# Side-chain swaps in a minibinder against cytochrome b5

The target was cytochrome b5.

Target sequence: MSGEKKIITLAELQEHDTAKSLWIAINNHVYDITKFLDEHPGGEEVLLDQAGQRATEAFEDVGHSNEARELMKDYHIGELAKDDHEGGYEPQTSSCKLS

Starting binder: SKMEIKRKIRKLLRIVRKARRGEAPFDRERARRLGRELADLFEREGDYEGANANRRFVREGRPSKRFLAALGFYLLFN

The predicted pose of the binder on its target:
């Protein structure tokens, strides 16, 4: 009922950098793709290069269908803490906050 | 086609895997040929980011971790 998002720090993300537990962050969302790699062999080592890291740029360097992006939701486990967001962007609104 | 893109990605990643594991030297010429073929296939599919990433790899001659991860993500989700 009341939603609680799991907030994941960059330090916690970095702890999951092995084939036994592989997390990545894409667009400030964290995904556990450990079991997905077992089902899709061929890319394991190169994705391990990004294990425990932000991988948005690599992910967006090739096209992904809407179906692919929907599939990713099945592996979503949380969001990066705001201080750890890639690109540093917050959604802008008409009442943009100046600093 | 996406099937042919994935097939060539697997071939390229196998070349990298063998070199990383010390099972064979990095077959630079075959890897670059695959990169050129992938760039053309991505462009045919309208995936200009994928085409450009492969052209950069071909020009540089050595695959970056970012480039290889992009190919890995393509295999994983497409």
């Amino acid at each position: 009922m009341s939603g609680e998002k799991k907030i994941i720090t960059l330090a916690e993300l970095q702890e999951h950098d092995t084939a036994k537990s592989l997390w990545i962050a894409i667009n400030n969302h964290v995904y556990d793709i450990t079991k997905f790699l077992d089902e899709h062999p061929g890319g394991e080592e190169v994705l391990l290069d990004q294990a425990g890291q932000r991988a948005t740029e690599a992910f967006e360097d090739v096209g992904h269908s809407n179906e692919a992006r929907e599939l990713m939701k099945d592996y979503h486990i949380g969001e990066l803490a705001k201080d750890d967001h890639e690109g540093g962007y917050e959604p802008q609104t008409s009442s943009c906050k100046l600093s | 086609s996406k099937m042919e893109i994935k097939r060539k990605i697997r071939k390229l990643l196998r070349i990298v895997r063998k070199a990383r594991r010390g099972e064979a030297p990095f077959d630079r010429e075959r890897a670059r040929r695959l990169g050129r073929e992938l760039a053309d296939l991505f462009e045919r599919e309208g995936d200009y980011e994928g085409a450009n990433a492969n052209r950069r790899f071909v020009r540089e001659g050595r695959p970056s971790k970012r480039f290889l991860a992009a190919l890995g993500f393509y295999l994983l989700f497409n």

All structures and binding effects here were model predictions, and experiments might show something different.

## Round 1: G72V and L76I

With G72V and L76I, both in helix 4, predicted affinity stayed about where it was. V72 rested against target V46 and L47, which glycine had only grazed, while I76 kept target F36 and L47 but lost L37 and H40. Gains and losses may have cancelled, and the starting design remained the current lead.

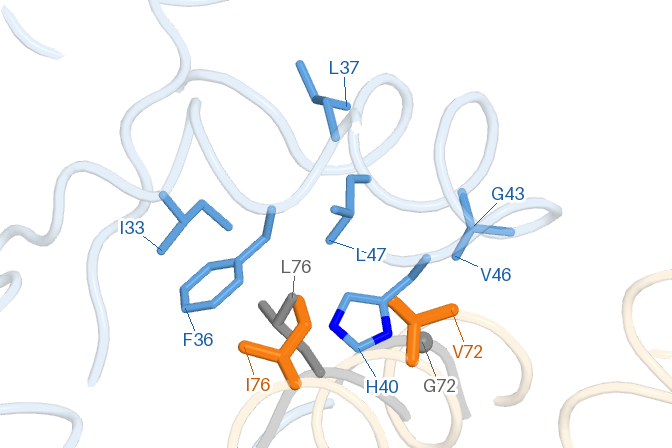
G72V and L76I, with old side chains gray, new ones orange, and target residues including F36, V46 and L47 blue. These views use one predicted model apiece and draw its polar contacts as dashes; the text goes by what most predictions agree on, which may be fewer bonds.

## Round 2: K65T and R66K

The swaps K65T and R66K left the current lead as by far the better predicted binder. T65 largely withdrew from target D49, although K66 preserved the salt bridges to target E57 and D61. Neither swap could be blamed alone.

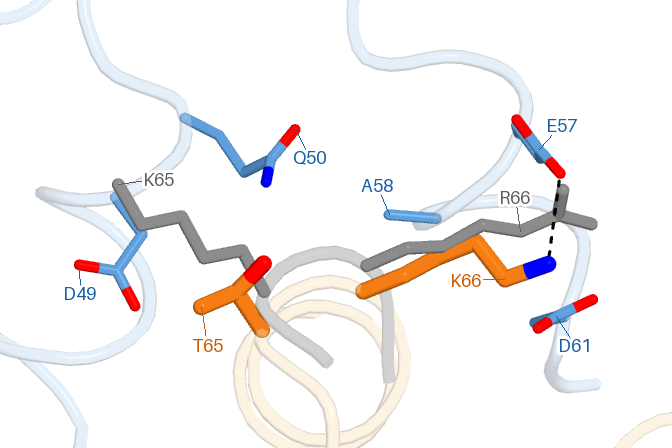
K65T and R66K beside target D49, E57 and D61.

## Round 3: L13F and R17E

Introduced into helix 1, L13F and R17E compromised the modelled affinity. F13 kept target V46 and added G43, but E17 placed a negative charge near target E45, where arginine had packed. Repulsion was a plausible cause, though not isolated.

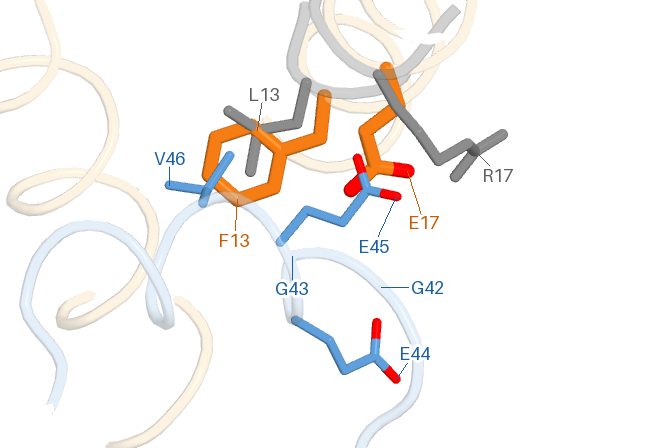
L13F and R17E with target G43, E45 and V46.

## Round 4: D47N and L76M

After D47N and L76M, predicted affinity was higher. The binder's loop residue N47 kept the hydrogen bond to the backbone of target G63 and also packed against it. M76 retained target F36, L37 and L47 but lost H40. Shedding a negative charge near an acidic surface may have helped, but the credit could not be assigned. Both swaps entered the current lead.

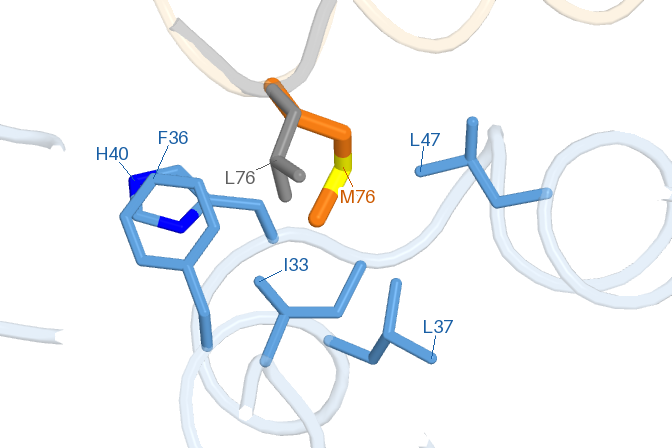
L76M among target F36, L37, H40 and L47.

## Round 5: F73Y

With F73Y, computed affinity fell. F73 reached from helix 4 into a hydrophobic pocket of target I24, I26, L47, A55, A58 and F59, and tyrosine kept all but I26. The pocket probably offered little to offset the cost of burying a hydroxyl.

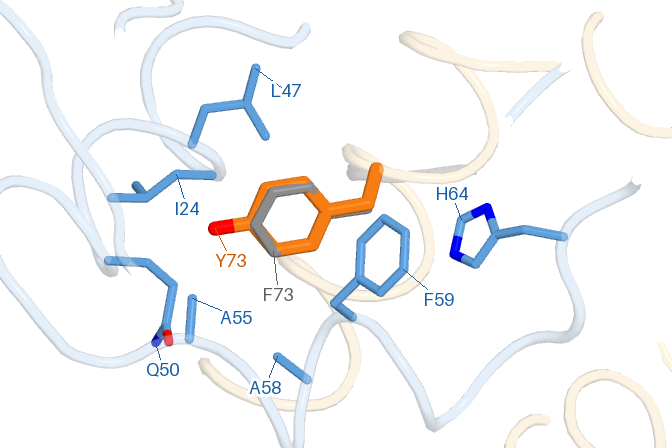
F73Y with target I24, L47, A58 and F59.

## Round 6: A69M

Once A69M was made, the current lead was expected to outperform the variant by a wide margin. A69, in helix 4, lay against target Q50, and methionine also reached A55 and A58. The added contacts may have reflected crowding in a space suited to a small residue.

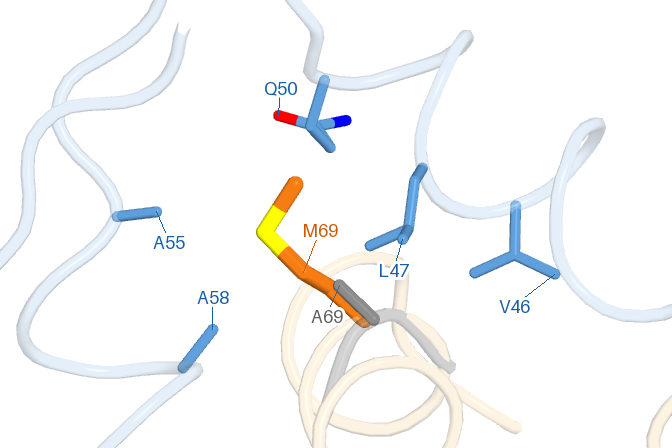
A69M near target Q50, A55 and A58.

## Round 7: R66A

Introduced into helix 4, R66A severely compromised predicted affinity. Arginine had formed salt bridges with target E57 and D61 and leaned on A58, whereas alanine only brushed Q50 and A58. Losing both charge pairing and packing probably explained the drop.

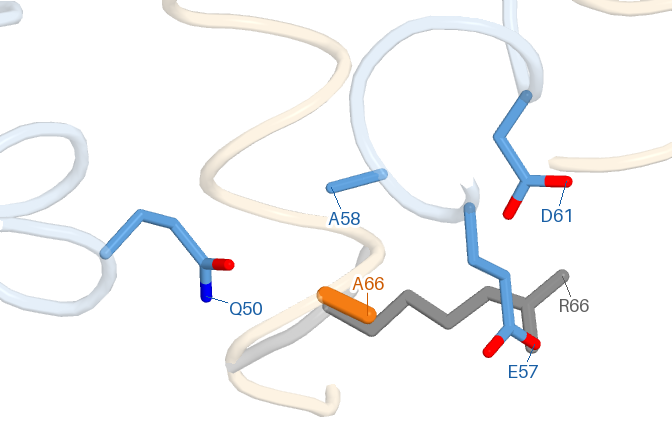
R66A with target Q50, E57, A58 and D61.

## Round 8: R66K and F73L

After R66K and F73L, modelled affinity was much lower. K66 stayed against target E57 and A58 but this time formed no salt bridges. The smaller L73 lost target I24, I26 and A55, and binder M76 and F77 also lost packing. An underfilled pocket and weaker charge pairing could both have contributed.

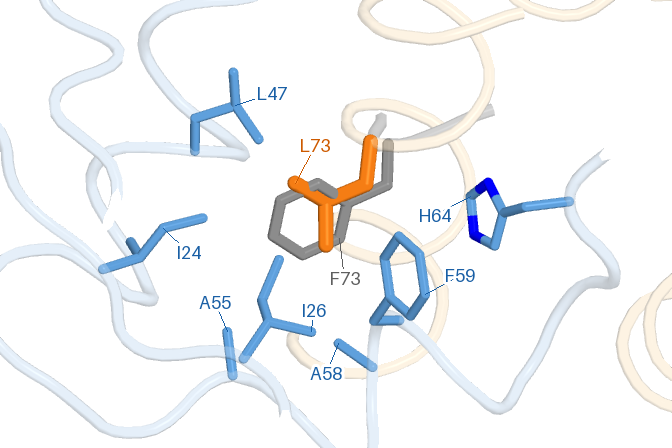
F73L among target I24, I26, L47 and F59.

## Round 9: M76I

With M76I, predicted affinity hardly moved, and methionine stayed. Isoleucine kept target F36 and L47 while trading L37 for H40, suggesting that the exact hydrophobic shape mattered little here.

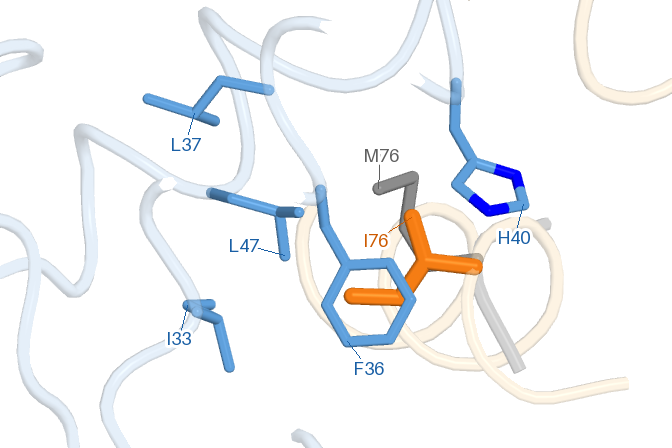
M76I beside target F36, L37, H40 and L47.

## Round 10: R20E

The swap R20E left the current lead as the better predicted binder. R20, in helix 1, had formed a salt bridge with target D49, while glutamate found no lasting partner. An acid apparently could not replace a base opposite that carboxylate.

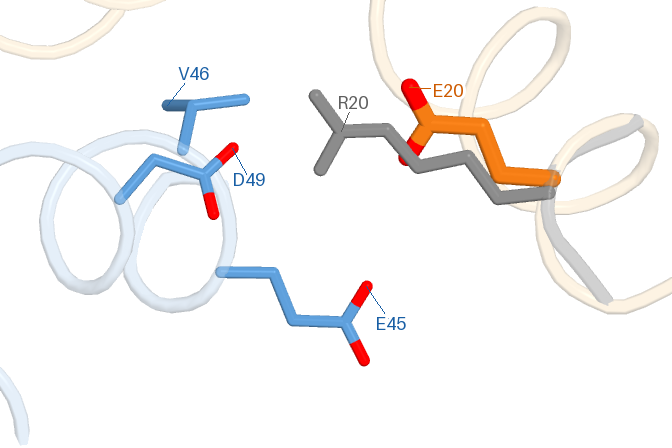
R20E with target E45, V46 and D49.

## Round 11: E49L and K65S

Introduced together, E49L and K65S roughly conserved computed affinity and were not kept. L49, in helix 3, touched target V62 as glutamate had, and S65 maintained the contact with target D49. Neither original charge appeared essential.

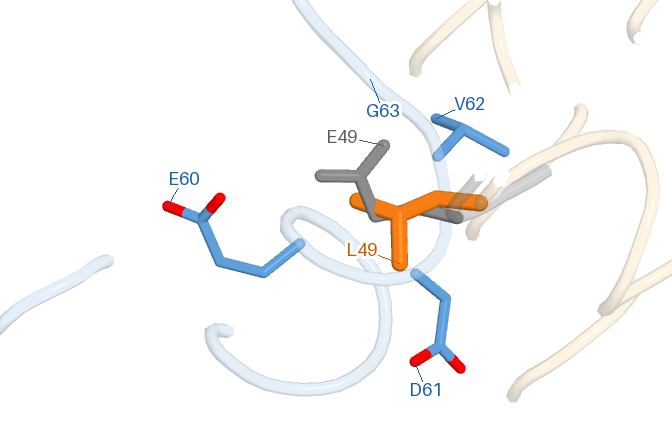
E49L near target D61, V62 and G63.

## Round 12: A70I and Y74F

After A70I and Y74F, predicted affinity was far lower. In helix 4, A70 had skimmed target A58, D61 and V62, and Y74 had rested on V62. The variant could not be placed reliably on the target, so crowding by isoleucine and a need for the tyrosine hydroxyl both remained guesses.

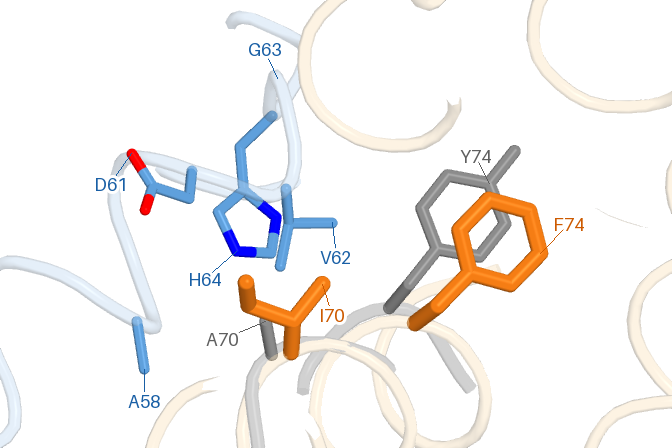
A70I and Y74F with target A58, D61 and V62.

## Round 13: G72A and F77Y

With G72A and F77Y, modelled affinity fell sharply. A72 settled against target L47. At the end of helix 4, Y77 kept target F59, L71 and M72 but exchanged F36 for A68 and Y75, and binder N78 lost its hydrogen bond to target S65. Either the added methyl or the hydroxyl could have disturbed the helix's fit.

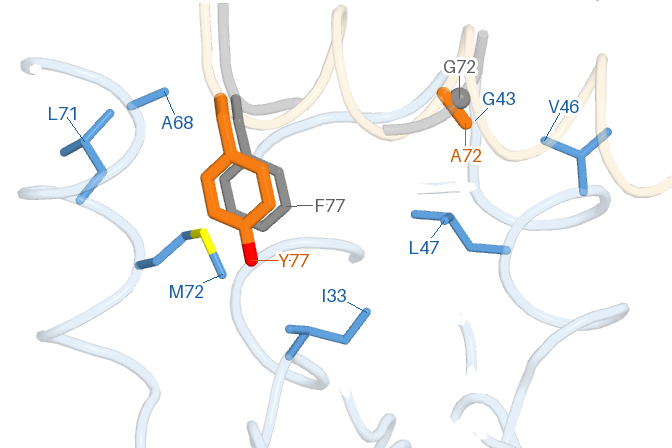
G72A and F77Y with target L47, A68, L71 and M72.

## Round 14: F77A

The F77A variant was predicted to roughly match the current lead as a binder, and was not kept. Alanine gave up target F36, F59, L71 and M72 and touched only A68, while binder M76 gained target M72. The contacts did not readily explain this tolerance.

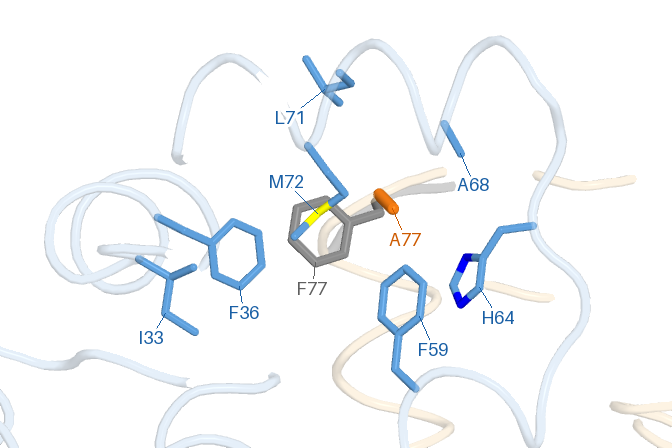
F77A among target F36, F59, A68 and M72.

## Round 15: R66E

Introduced into the binder, R66E compromised predicted affinity. The salt bridges to target E57 and D61 disappeared, leaving glancing contact with Q50 and A58. This again pointed to arginine's value, although the contacts did not explain why charge reversal cost less than alanine.

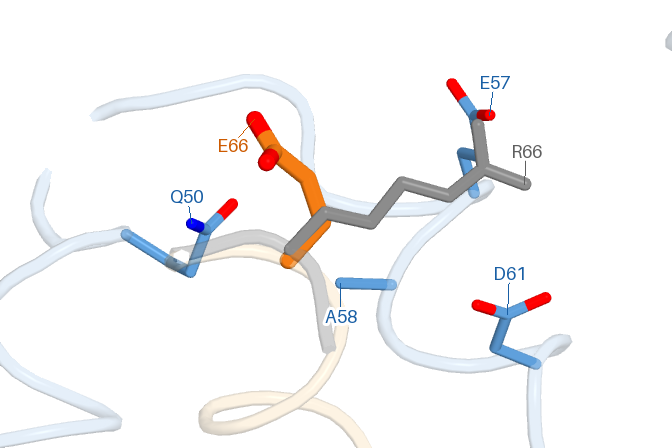
R66E beside target Q50, E57, A58 and D61.

## Round 16: F77Y and N78A

After F77Y and N78A, computed affinity was lower. Y77 kept target M72 but left F36, F59 and L71 for A68 and Y75. A78 lost asparagine's hydrogen bonds to target H64 and the S65 backbone. Both variants carrying Y77 had fared poorly, but neither isolated it.

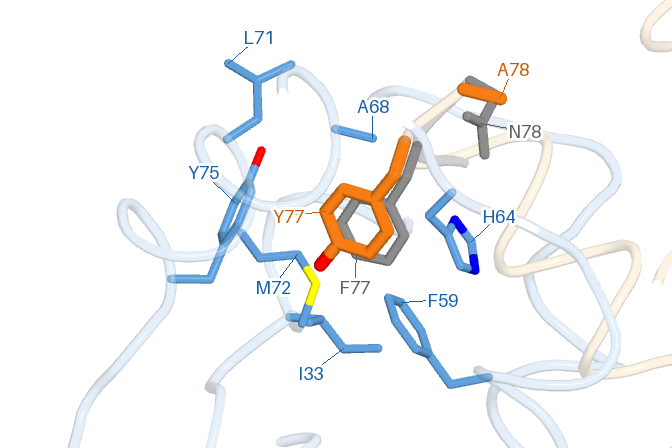
F77Y and N78A with target H64, A68, M72 and Y75.

## Round 17: M76N

With M76N, predicted affinity rose, and the variant became the current lead. Methionine had touched target F36, L37 and L47, whereas asparagine kept only F36. The contacts did not explain the gain, though they suggested that extensive hydrophobic packing was unnecessary here.

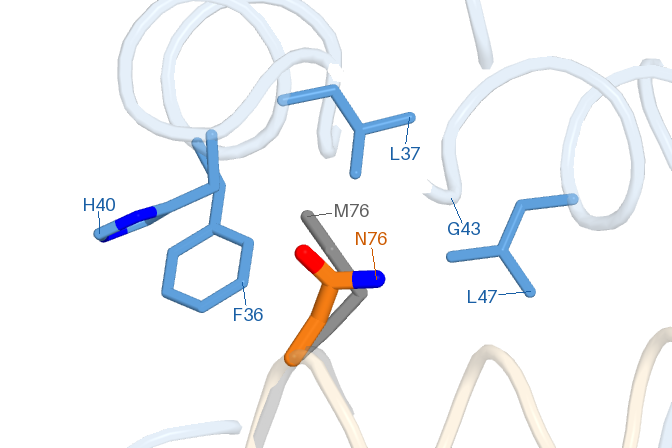
M76N near target F36, L37, H40 and L47.

## The final design

The best predicted binder came from round 17 and differed from the start by D47N and L76N.

Final sequence: SKMEIKRKIRKLLRIVRKARRGEAPFDRERARRLGRELADLFEREGNYEGANANRRFVREGRPSKRFLAALGFYLNFN

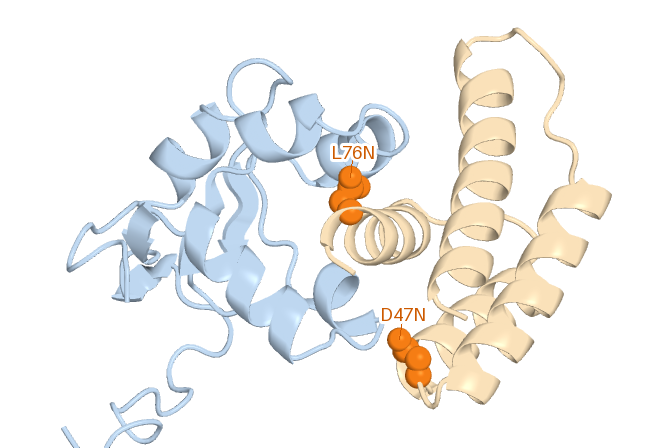
The final complex, with the target pale blue, the binder pale orange, and the side chains from D47N and L76N as orange spheres.

## What the target wanted from a binder

The predictions favored an interface built around binder helix 4. Phenylalanine at 73 filled the hydrophobic pocket around target I24, I26 and F59, arginine at 66 paired with target E57 and D61, and a small alanine suited 69. In helix 1, they favored positive charge facing the target's acids, most clearly R20 opposite target D49.

Asparagine was preferred over methionine at binder position 76. Asparagine at 47, bonded to target G63, was supported only as part of a pair, as was keeping binder A70, Y74 and N78. The ring at 77 proved dispensable despite its broad packing.

The predictions argued against acids at binder positions 20 and 66, and probably 17. They also disfavored trimming R66 to alanine, adding bulk at 69, and placing tyrosine at 73 or possibly 77.